# Interface edits in a minibinder against phytoene synthase

The target is phytoene synthase from Rhodospirillales.

Target sequence: MPDSARQPRTPDLSMMGEEVRRQDRDRFMTALFAPEDRREDLFALYAFNADVAGIREKVSEPMMGLMRLQFWRDLLEGVFEKGTPPPTHPTAEALIGAIRRRNLPREPFDTLLEARERDMDDQPPDDREAFLAYARGTGGSVQRLAACILGAGDEETLAAADAVGTAWAITGLLRAVPFHAAQNRVYLPAAELTGRGIDGYVVAAGKPHDAVAAVAADLAGAARARLAEARGLRGRVSRAALPALLPAVLADGYLKRLQRLGWNVYHPDLGRVDVRPLRLTAAAFLSRY

Starting binder sequence: MTPEEREELYQFVRAVLRKAIKSENEELTYAFALHLQFYLEEIAEANGGELSREEIRREIARV

The two are predicted to dock like this:
Amino acid sequence: MPDSARQPRTPDLSMMGEEVRRQDRDRFMTALFAPEDRREDLFALYAFNADVAGIREKVSEPMMGLMRLQFWRDLLEGVFEKGTPPPTHPTAEALIGAIRRRNLPREPFDTLLEARERDMDDQPPDDREAFLAYARGTGGSVQRLAACILGAGDEETLAAADAVGTAWAITGLLRAVPFHAAQNRVYLPAAELTGRGIDGYVVAAGKPHDAVAAVAADLAGAARARLAEARGLRGRVSRAALPALLPAVLADGYLKRLQRLGWNVYHPDLGRVDVRPLRLTAAAFLSRY
Amino acid sequence: MTPEEREELYQFVRAVLRKAIKSENEELTYAFALHLQFYLEEIAEANGGELSREEIRREIARV
Repeated sequence: MPDSARQPRTPDLSMMGEEVRRQDRDRFMTALFAPEDRREDLFALYAFNADVAGIREKVSEPMMGLMRLQFWRDLLEGVFEKGTPPPTHPTAEALIGAIRRRNLPREPFDTLLEARERDMDDQPPDDREAFLAYARGTGGSVQRLAACILGAGDEETLAAADAVGTAWAITGLLRAVPFHAAQNRVYLPAAELTGRGIDGYVVAAGKPHDAVAAVAADLAGAARARLAEARGLRGRVSRAALPALLPAVLADGYLKRLQRLGWNVYHPDLGRVDVRPLRLTAAAFLSRY
Repeated sequence: MTPEEREELYQFVRAVLRKAIKSENEELTYAFALHLQFYLEEIAEANGGELSREEIRREIARV
């Protein structure tokens, strides 16, 4: 029948695609601009990242979280060093497939897992440098791997992806302040807080405060500096990497919204879904991050 | 969402898809179709499911 050959213009999502849509909506939307086979490998990476990022919320105590991170370390050791067959675990199977299909480097995975050990530490990062190292180790590592999945592993493209991923992680940490506060957790750097006469207890109290807004503004400046760094590389970056760099466009939008709200990280409008995706649409047409 | 807002949203979607089709970049056009479909589904879910997934797919396919 001719009608059986006339598929909908968009297919149903794979299991990994559904997982990423649920867990990491923004990266899901940027990955849709990748070629189909690369997109499935991005979903595997982003599903893995969501699993790792969520460990602290799923365990009753830090040692259990470290054991879950060790599972991933052991799995990666088997894949990279020993050729061990994957276990029966859907996300692990998808990730190993992506690693082998795209010949992904090991180092960004090791950096990511090491950085995520901090999630098991209930204390804030000591200072701005520790905060930024965490953002780079998590978000930077993920977007470097995303660029590799897209076939764009040259030095300048990886530097741009690292910078975009770092800025994305900073943006996400600012957006997550109320979520962490509800769990009595603070990721804002302690030295920045004490330099403004407050501490993590003020942040965890979950209500607007001028000093918290000032710290947020400073960290947003660091995110914007990383975006500017990535954008300075545009003429030297592989166009194939665009889906891994599109989070820069979304970060612009979130940071502008936060700025309009006076850097009030507790403001409920920070979570509002835009009616029209103008930023992402324009970026995709112009092929510019 | 009012019927007027919904029609404006579909007009925006059609305009983007028509521009992508005129570019003659088949891969970009497919990427936009996917992006817009899932964005519309998200808006529909936020507004109590006024639009079905199948209806959204039909509107996109008309372009």

All structures and effects on binding are computed, and none has been tested experimentally.

## Helix 2 and the hydrophobic surface

Trial 1 introduces Val16→Ile/Tyr39→Ser, which is predicted to leave the binder holding the target less tightly. In the starting design, binder Val16 in helix 1 rests on target Thr281 and Phe285. Binder Tyr39 in helix 2 lies against target Met29 and Val275 through Pro277, and hydrogen-bonds to the backbone of Asp274 through Arg276. Serine is probably too short to reach these partners, but the variant cannot be placed reliably and neither edit is isolated. The starting design remains the incumbent.

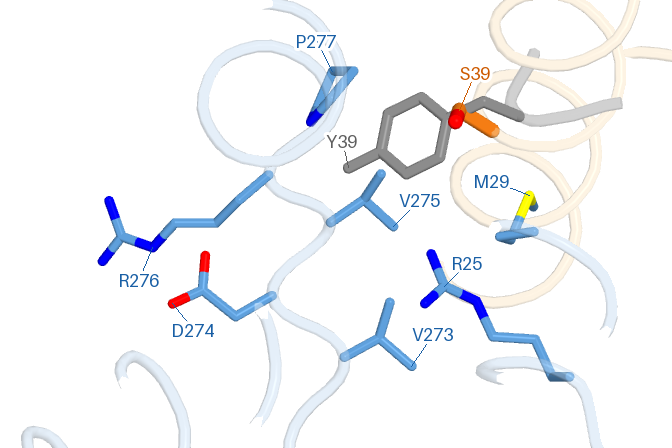
Tyr39→Ser near target Met29 and Asp274 through Pro277, with the old side chain gray, the new one orange and target residues blue. These views use one predicted model apiece and draw its polar contacts as dashes; a bond that most other predictions lack is treated as absent in the text.

In trial 2, the modeled interface for Glu24→Gly/His35→Phe is likely better than the incumbent's. Binder Phe35 keeps the histidine's contacts with target Met29, Phe33 and Leu280 and adds Pro277, suggesting that a nonpolar ring suits these hydrophobic neighbors. Binder Leu28 also reaches target Phe285, while binder Tyr39 loses its hydrogen bond to target Arg276. Binder loop position 24 has no stable contact before or after, though glycine could contribute indirectly. Both edits are carried forward.

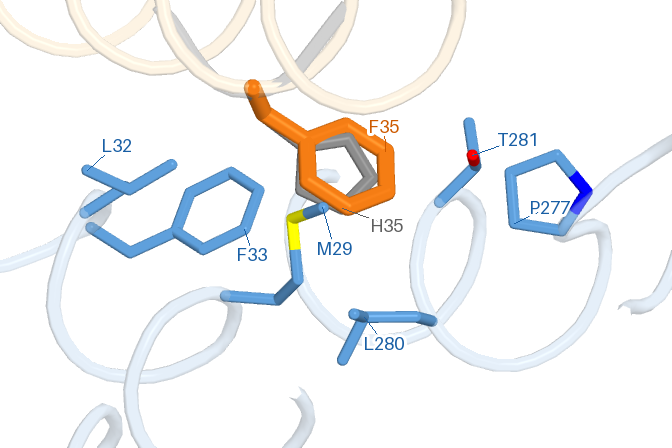
His35→Phe among target Met29, Phe33, Pro277 and Leu280.

Following Glu27→Asp/Phe32→Gln/Phe38→Tyr in trial 3, predicted affinity decreases sharply. In the incumbent, binder Glu27 only grazes target Pro35, whereas binder Phe32 sits among target Phe33, Thr281, Ala284 and Phe285, and binder Phe38 among target Leu13, Arg21, Phe28, Met29 and Leu32. Polar groups may be costly to bury at these two largely nonpolar sites, although no dependable model of the variant complex shows this. The edits are discarded.

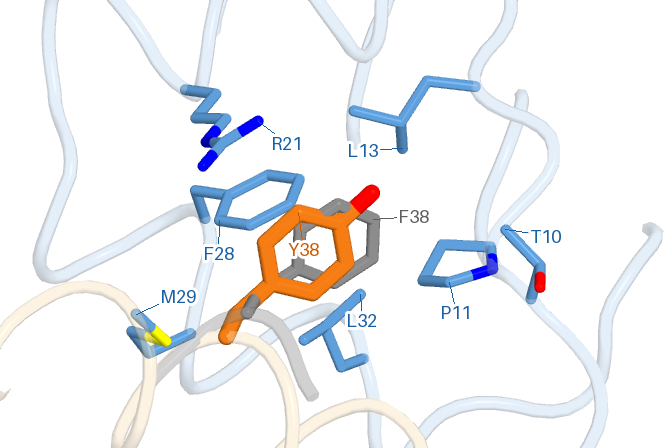
Phe38→Tyr among target Leu13, Arg21, Phe28, Met29 and Leu32.

Introduced in trial 4, Phe12→Tyr/Phe32→Gln gives a computed affinity that is severely compromised. Binder Phe12, which lies against target Arg276, Pro277 and Leu278, acquires a hydroxyl, while binder position 32 again loses its ring. The new contacts are too uncertain to interpret. Gln32 is common to this loss and the previous one, making it the likely cause, but it is never tested alone. The incumbent stands.

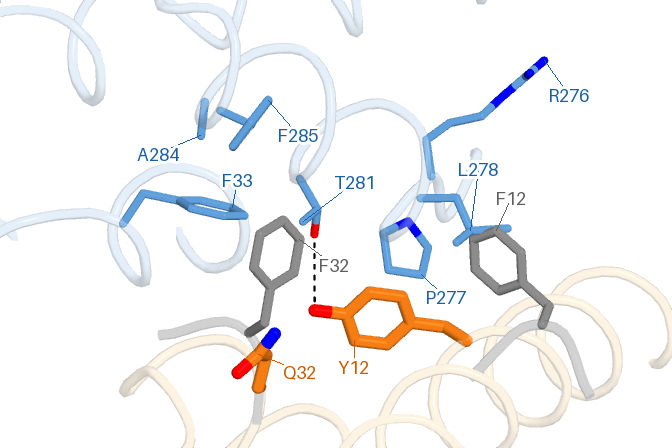
Phe12→Tyr/Phe32→Gln near target Phe33, Pro277, Leu278, Thr281 and Phe285.

## Helix 2 and the polar rim

In trial 5, Tyr30→Asp is expected to leave the binder holding the target more tightly. Binder Tyr30 only brushes target Arg9, Pro11 and Arg39. Aspartate instead forms a salt bridge with target Arg6, rests against Arg9 and hydrogen-bonds to its backbone. A short carboxylate appears to complement this arginine-bearing loop better than a loosely placed ring. The edit is carried forward.

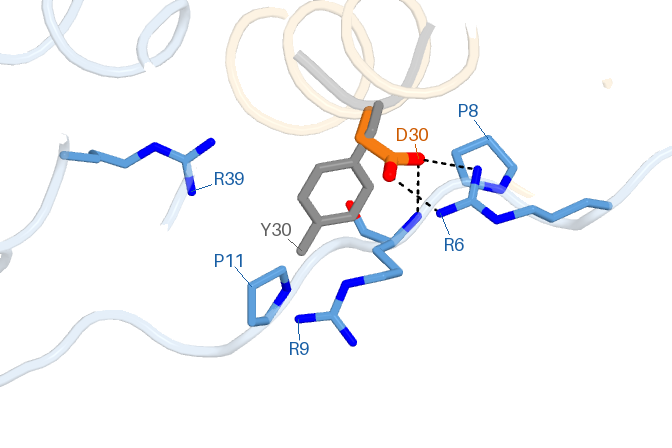
Tyr30→Asp beside target Arg6, Pro8 and Arg9.

The modeled interface for Glu27→Gln/Glu42→Asp, in trial 6, is about as good as the incumbent's. Binder Gln27 gains a hydrogen bond to the backbone of target Phe33 and settles against Pro35. Binder Asp42 preserves the glutamate's salt bridge to target Arg25, but binder Glu45 loses one to target Arg21. Gains and losses may offset each other, and the incumbent is retained.

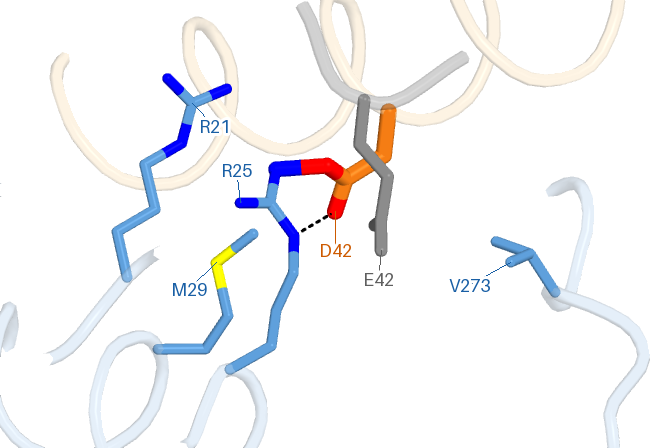
Glu42→Asp near target Arg21 and Arg25.

Following Glu26→Asp/Tyr39→Trp/Glu42→Asp in trial 7, predicted affinity increases. Binder Asp26 keeps the salt bridge to target Arg6, and binder Asp42 now pairs with target Arg21 as well as Arg25, while binder Glu45 again loses Arg21. Binder Trp39 gives up the tyrosine's backbone hydrogen bonds and touches only target Pro277, so those bonds seem dispensable when a large ring remains. The added pairing at Asp42 may help, but the contacts do not single out a cause. All three edits are carried forward.

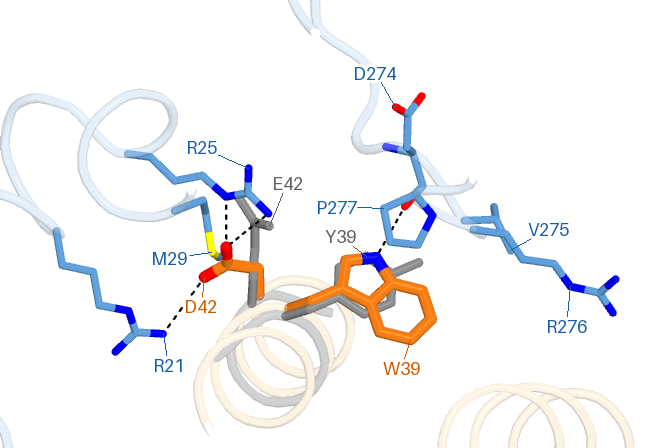
Tyr39→Trp/Glu42→Asp near target Arg21, Arg25 and Asp274 through Pro277.

Introduced in trial 8, Glu27→Gln/Ala31→Ser gives an improved computed affinity. Binder Gln27 again meets target Pro35 and bonds to the Phe33 backbone. Binder Ser31 keeps the alanine's contact with target Phe33 and adds hydrogen bonds to the backbone of Leu32 and Phe33. Unlike the old side chains, both can donate hydrogen bonds to backbone carbonyls. Gln27 brings no net gain in trial 6, which hints at a role for Ser31, although the backgrounds differ. Both edits are carried forward.

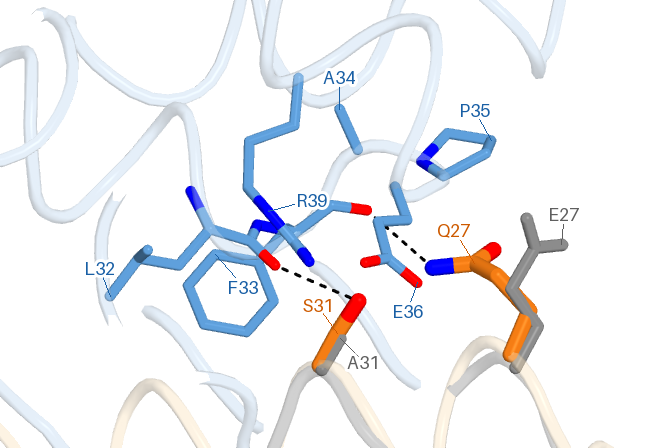
Glu27→Gln/Ala31→Ser alongside target Leu32, Phe33 and Pro35.

## The aromatic center and its flanks

In trial 9, Phe35→Trp/Phe38→Gly/Ala61→Met is predicted to leave binding far weaker. Glycine removes the whole contact of binder Phe38 with target Leu13, Arg21, Phe28, Met29 and Leu32. Binder Trp35, despite its size, loses the phenylalanine's contacts with target Val275, Pro277 and Leu280. In helix 3, binder Met61 only skims the target, as alanine does. Lost packing at the two aromatic positions probably explains the result, and the incumbent stands.

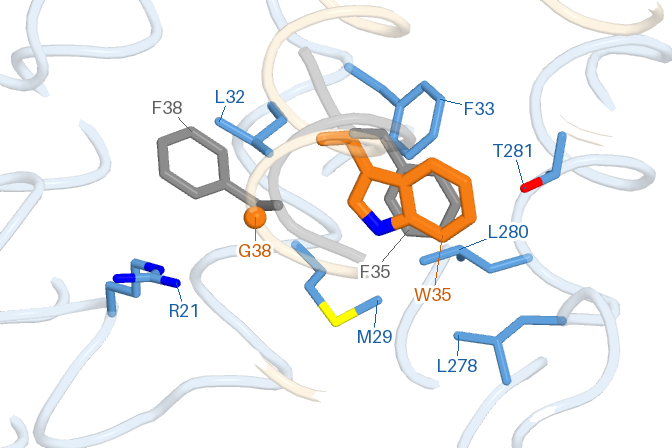
Phe35→Trp/Phe38→Gly near target Arg21, Met29, Leu32, Phe33 and Leu280.

The modeled interface for Leu17→Phe/Asp26→Tyr, in trial 10, is likely much worse than the incumbent's. Binder Tyr26 loses the aspartate's salt bridge to target Arg6 and finds no stable partner, and binder Asp30 loses its bridge to Arg6 too. This suggests that charge pairing secures the target loop. Binder position 17 has no stable target contact in either form, though added bulk there could shift the helices. Neither edit is kept.

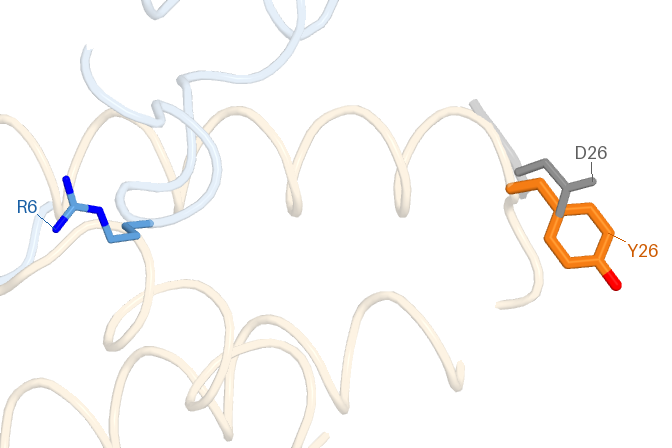
Asp26→Tyr beside target Arg6.

Following Phe12→Trp/Ala33→Val in trial 11, predicted affinity decreases. Binder Trp12 meets the same target residues as phenylalanine, Pro277 and Leu278. Binder Val33 loses the alanine's contact with target Pro8, binder Thr29 also parts from Pro8, and the salt bridge from binder Asp26 to target Arg6 disappears. Branched valine may crowd the loop away, although an effect of Trp12 cannot be excluded. The edits are discarded.

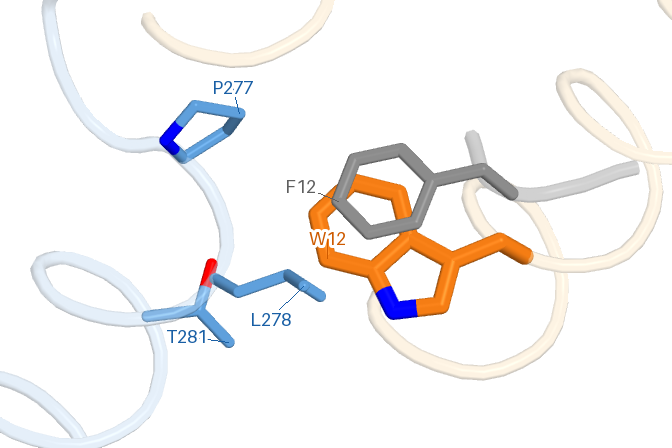
Phe12→Trp near target Pro277, Leu278 and Thr281.

## Packing along helices 1 and 2

Introduced in trial 12, Val16→Thr/Lys19→Leu gives a computed affinity that is roughly conserved. Binder position 16 still contacts target Thr281, and binder position 19 still contacts target Phe285. Threonine resembles valine in shape, and leucine can plausibly stand in for the hydrocarbon part of lysine. The incumbent is retained.

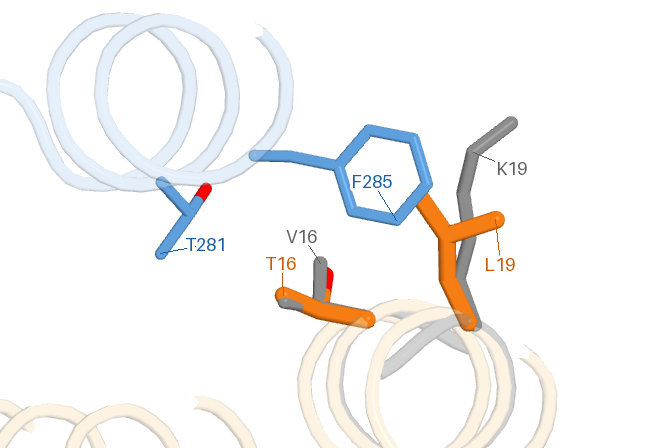
Val16→Thr/Lys19→Leu beside target Thr281 and Phe285.

In trial 13, Leu34→Phe/Phe35→Leu/Asp42→Pro is expected to leave the binder holding the target much less tightly. Binder Phe34 adds target Pro11 and Arg39 to the leucine's contacts, but binder Leu35 no longer reaches target Val275, Pro277, Leu280 or Thr281. Binder Pro42 loses the salt bridges to target Arg21 and Arg25 and, lacking a backbone amide hydrogen, may distort helix 2. These losses presumably outweigh any gain at Phe34, and the incumbent stands.

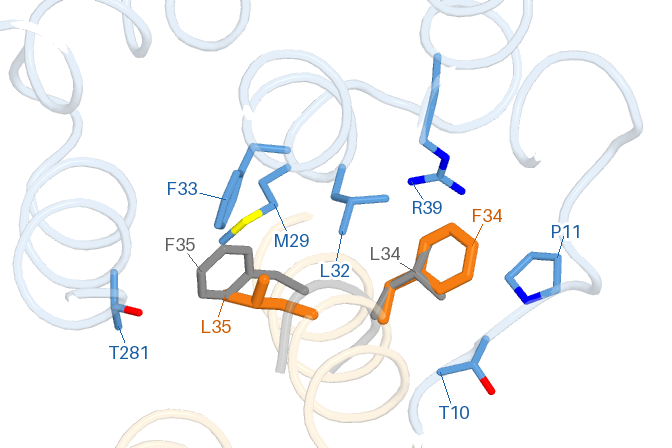
Leu34→Phe/Phe35→Leu near target Thr10, Pro11, Met29, Leu32 and Phe33.

The modeled interface for Val16→Leu, in trial 14, is likely worse than the incumbent's. Binder Val16 rests on target Thr281, whereas leucine makes only glancing contact with Thr281 and Leu278. Binder Phe32 also loses target Ala284. Since threonine is tolerated in trial 12, this position seems to suit a compact side chain, with a longer one disturbing nearby packing. The edit is discarded.

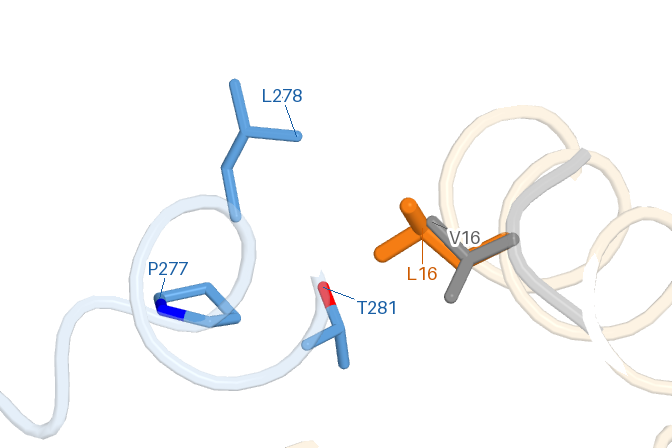
Val16→Leu near target Pro277, Leu278 and Thr281.

## The complete interface

The best design is that of trial 8, carrying Glu24→Gly/Glu26→Asp/Glu27→Gln/Tyr30→Asp/Ala31→Ser/His35→Phe/Tyr39→Trp/Glu42→Asp. Its interface is modeled with confidence, and it is predicted to bind far better than the starting design.

Final binder sequence: MTPEEREELYQFVRAVLRKAIKSGNDQLTDSFALFLQFWLEDIAEANGGELSREEIRREIARV

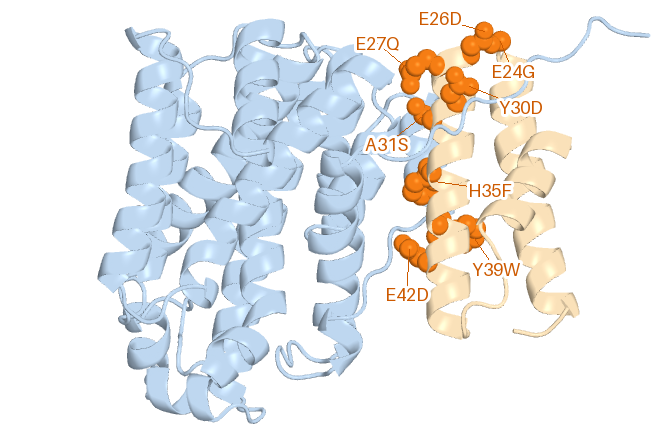
The final complex, with the target pale blue, the binder pale orange and side chains that differ from the start as orange spheres.

The predictions favor a binder whose helix 2 presents phenylalanines at positions 32, 35 and 38 to the hydrophobic surface around target Met29, Leu32, Phe33 and Pro277 through Phe285. A large ring at binder position 39 and Phe12 on helix 1 extend this packing at target Pro277. Around that center, they favor acidic residues at binder positions 26 and 30 for target Arg6, and at 42 for target Arg21 and Arg25. Hydrogen-bond donors at binder positions 27 and 31 suit the target backbone at Leu32 and Phe33.

Designs fare worse in the models when they replace the central phenylalanines, put serine at binder position 39, remove the acid at 26, put proline at 42, or enlarge the side chains at 16 or 33. Most of these preferences are inferred from combined edits, and only the predicted gain from Tyr30→Asp and loss from Val16→Leu are isolated.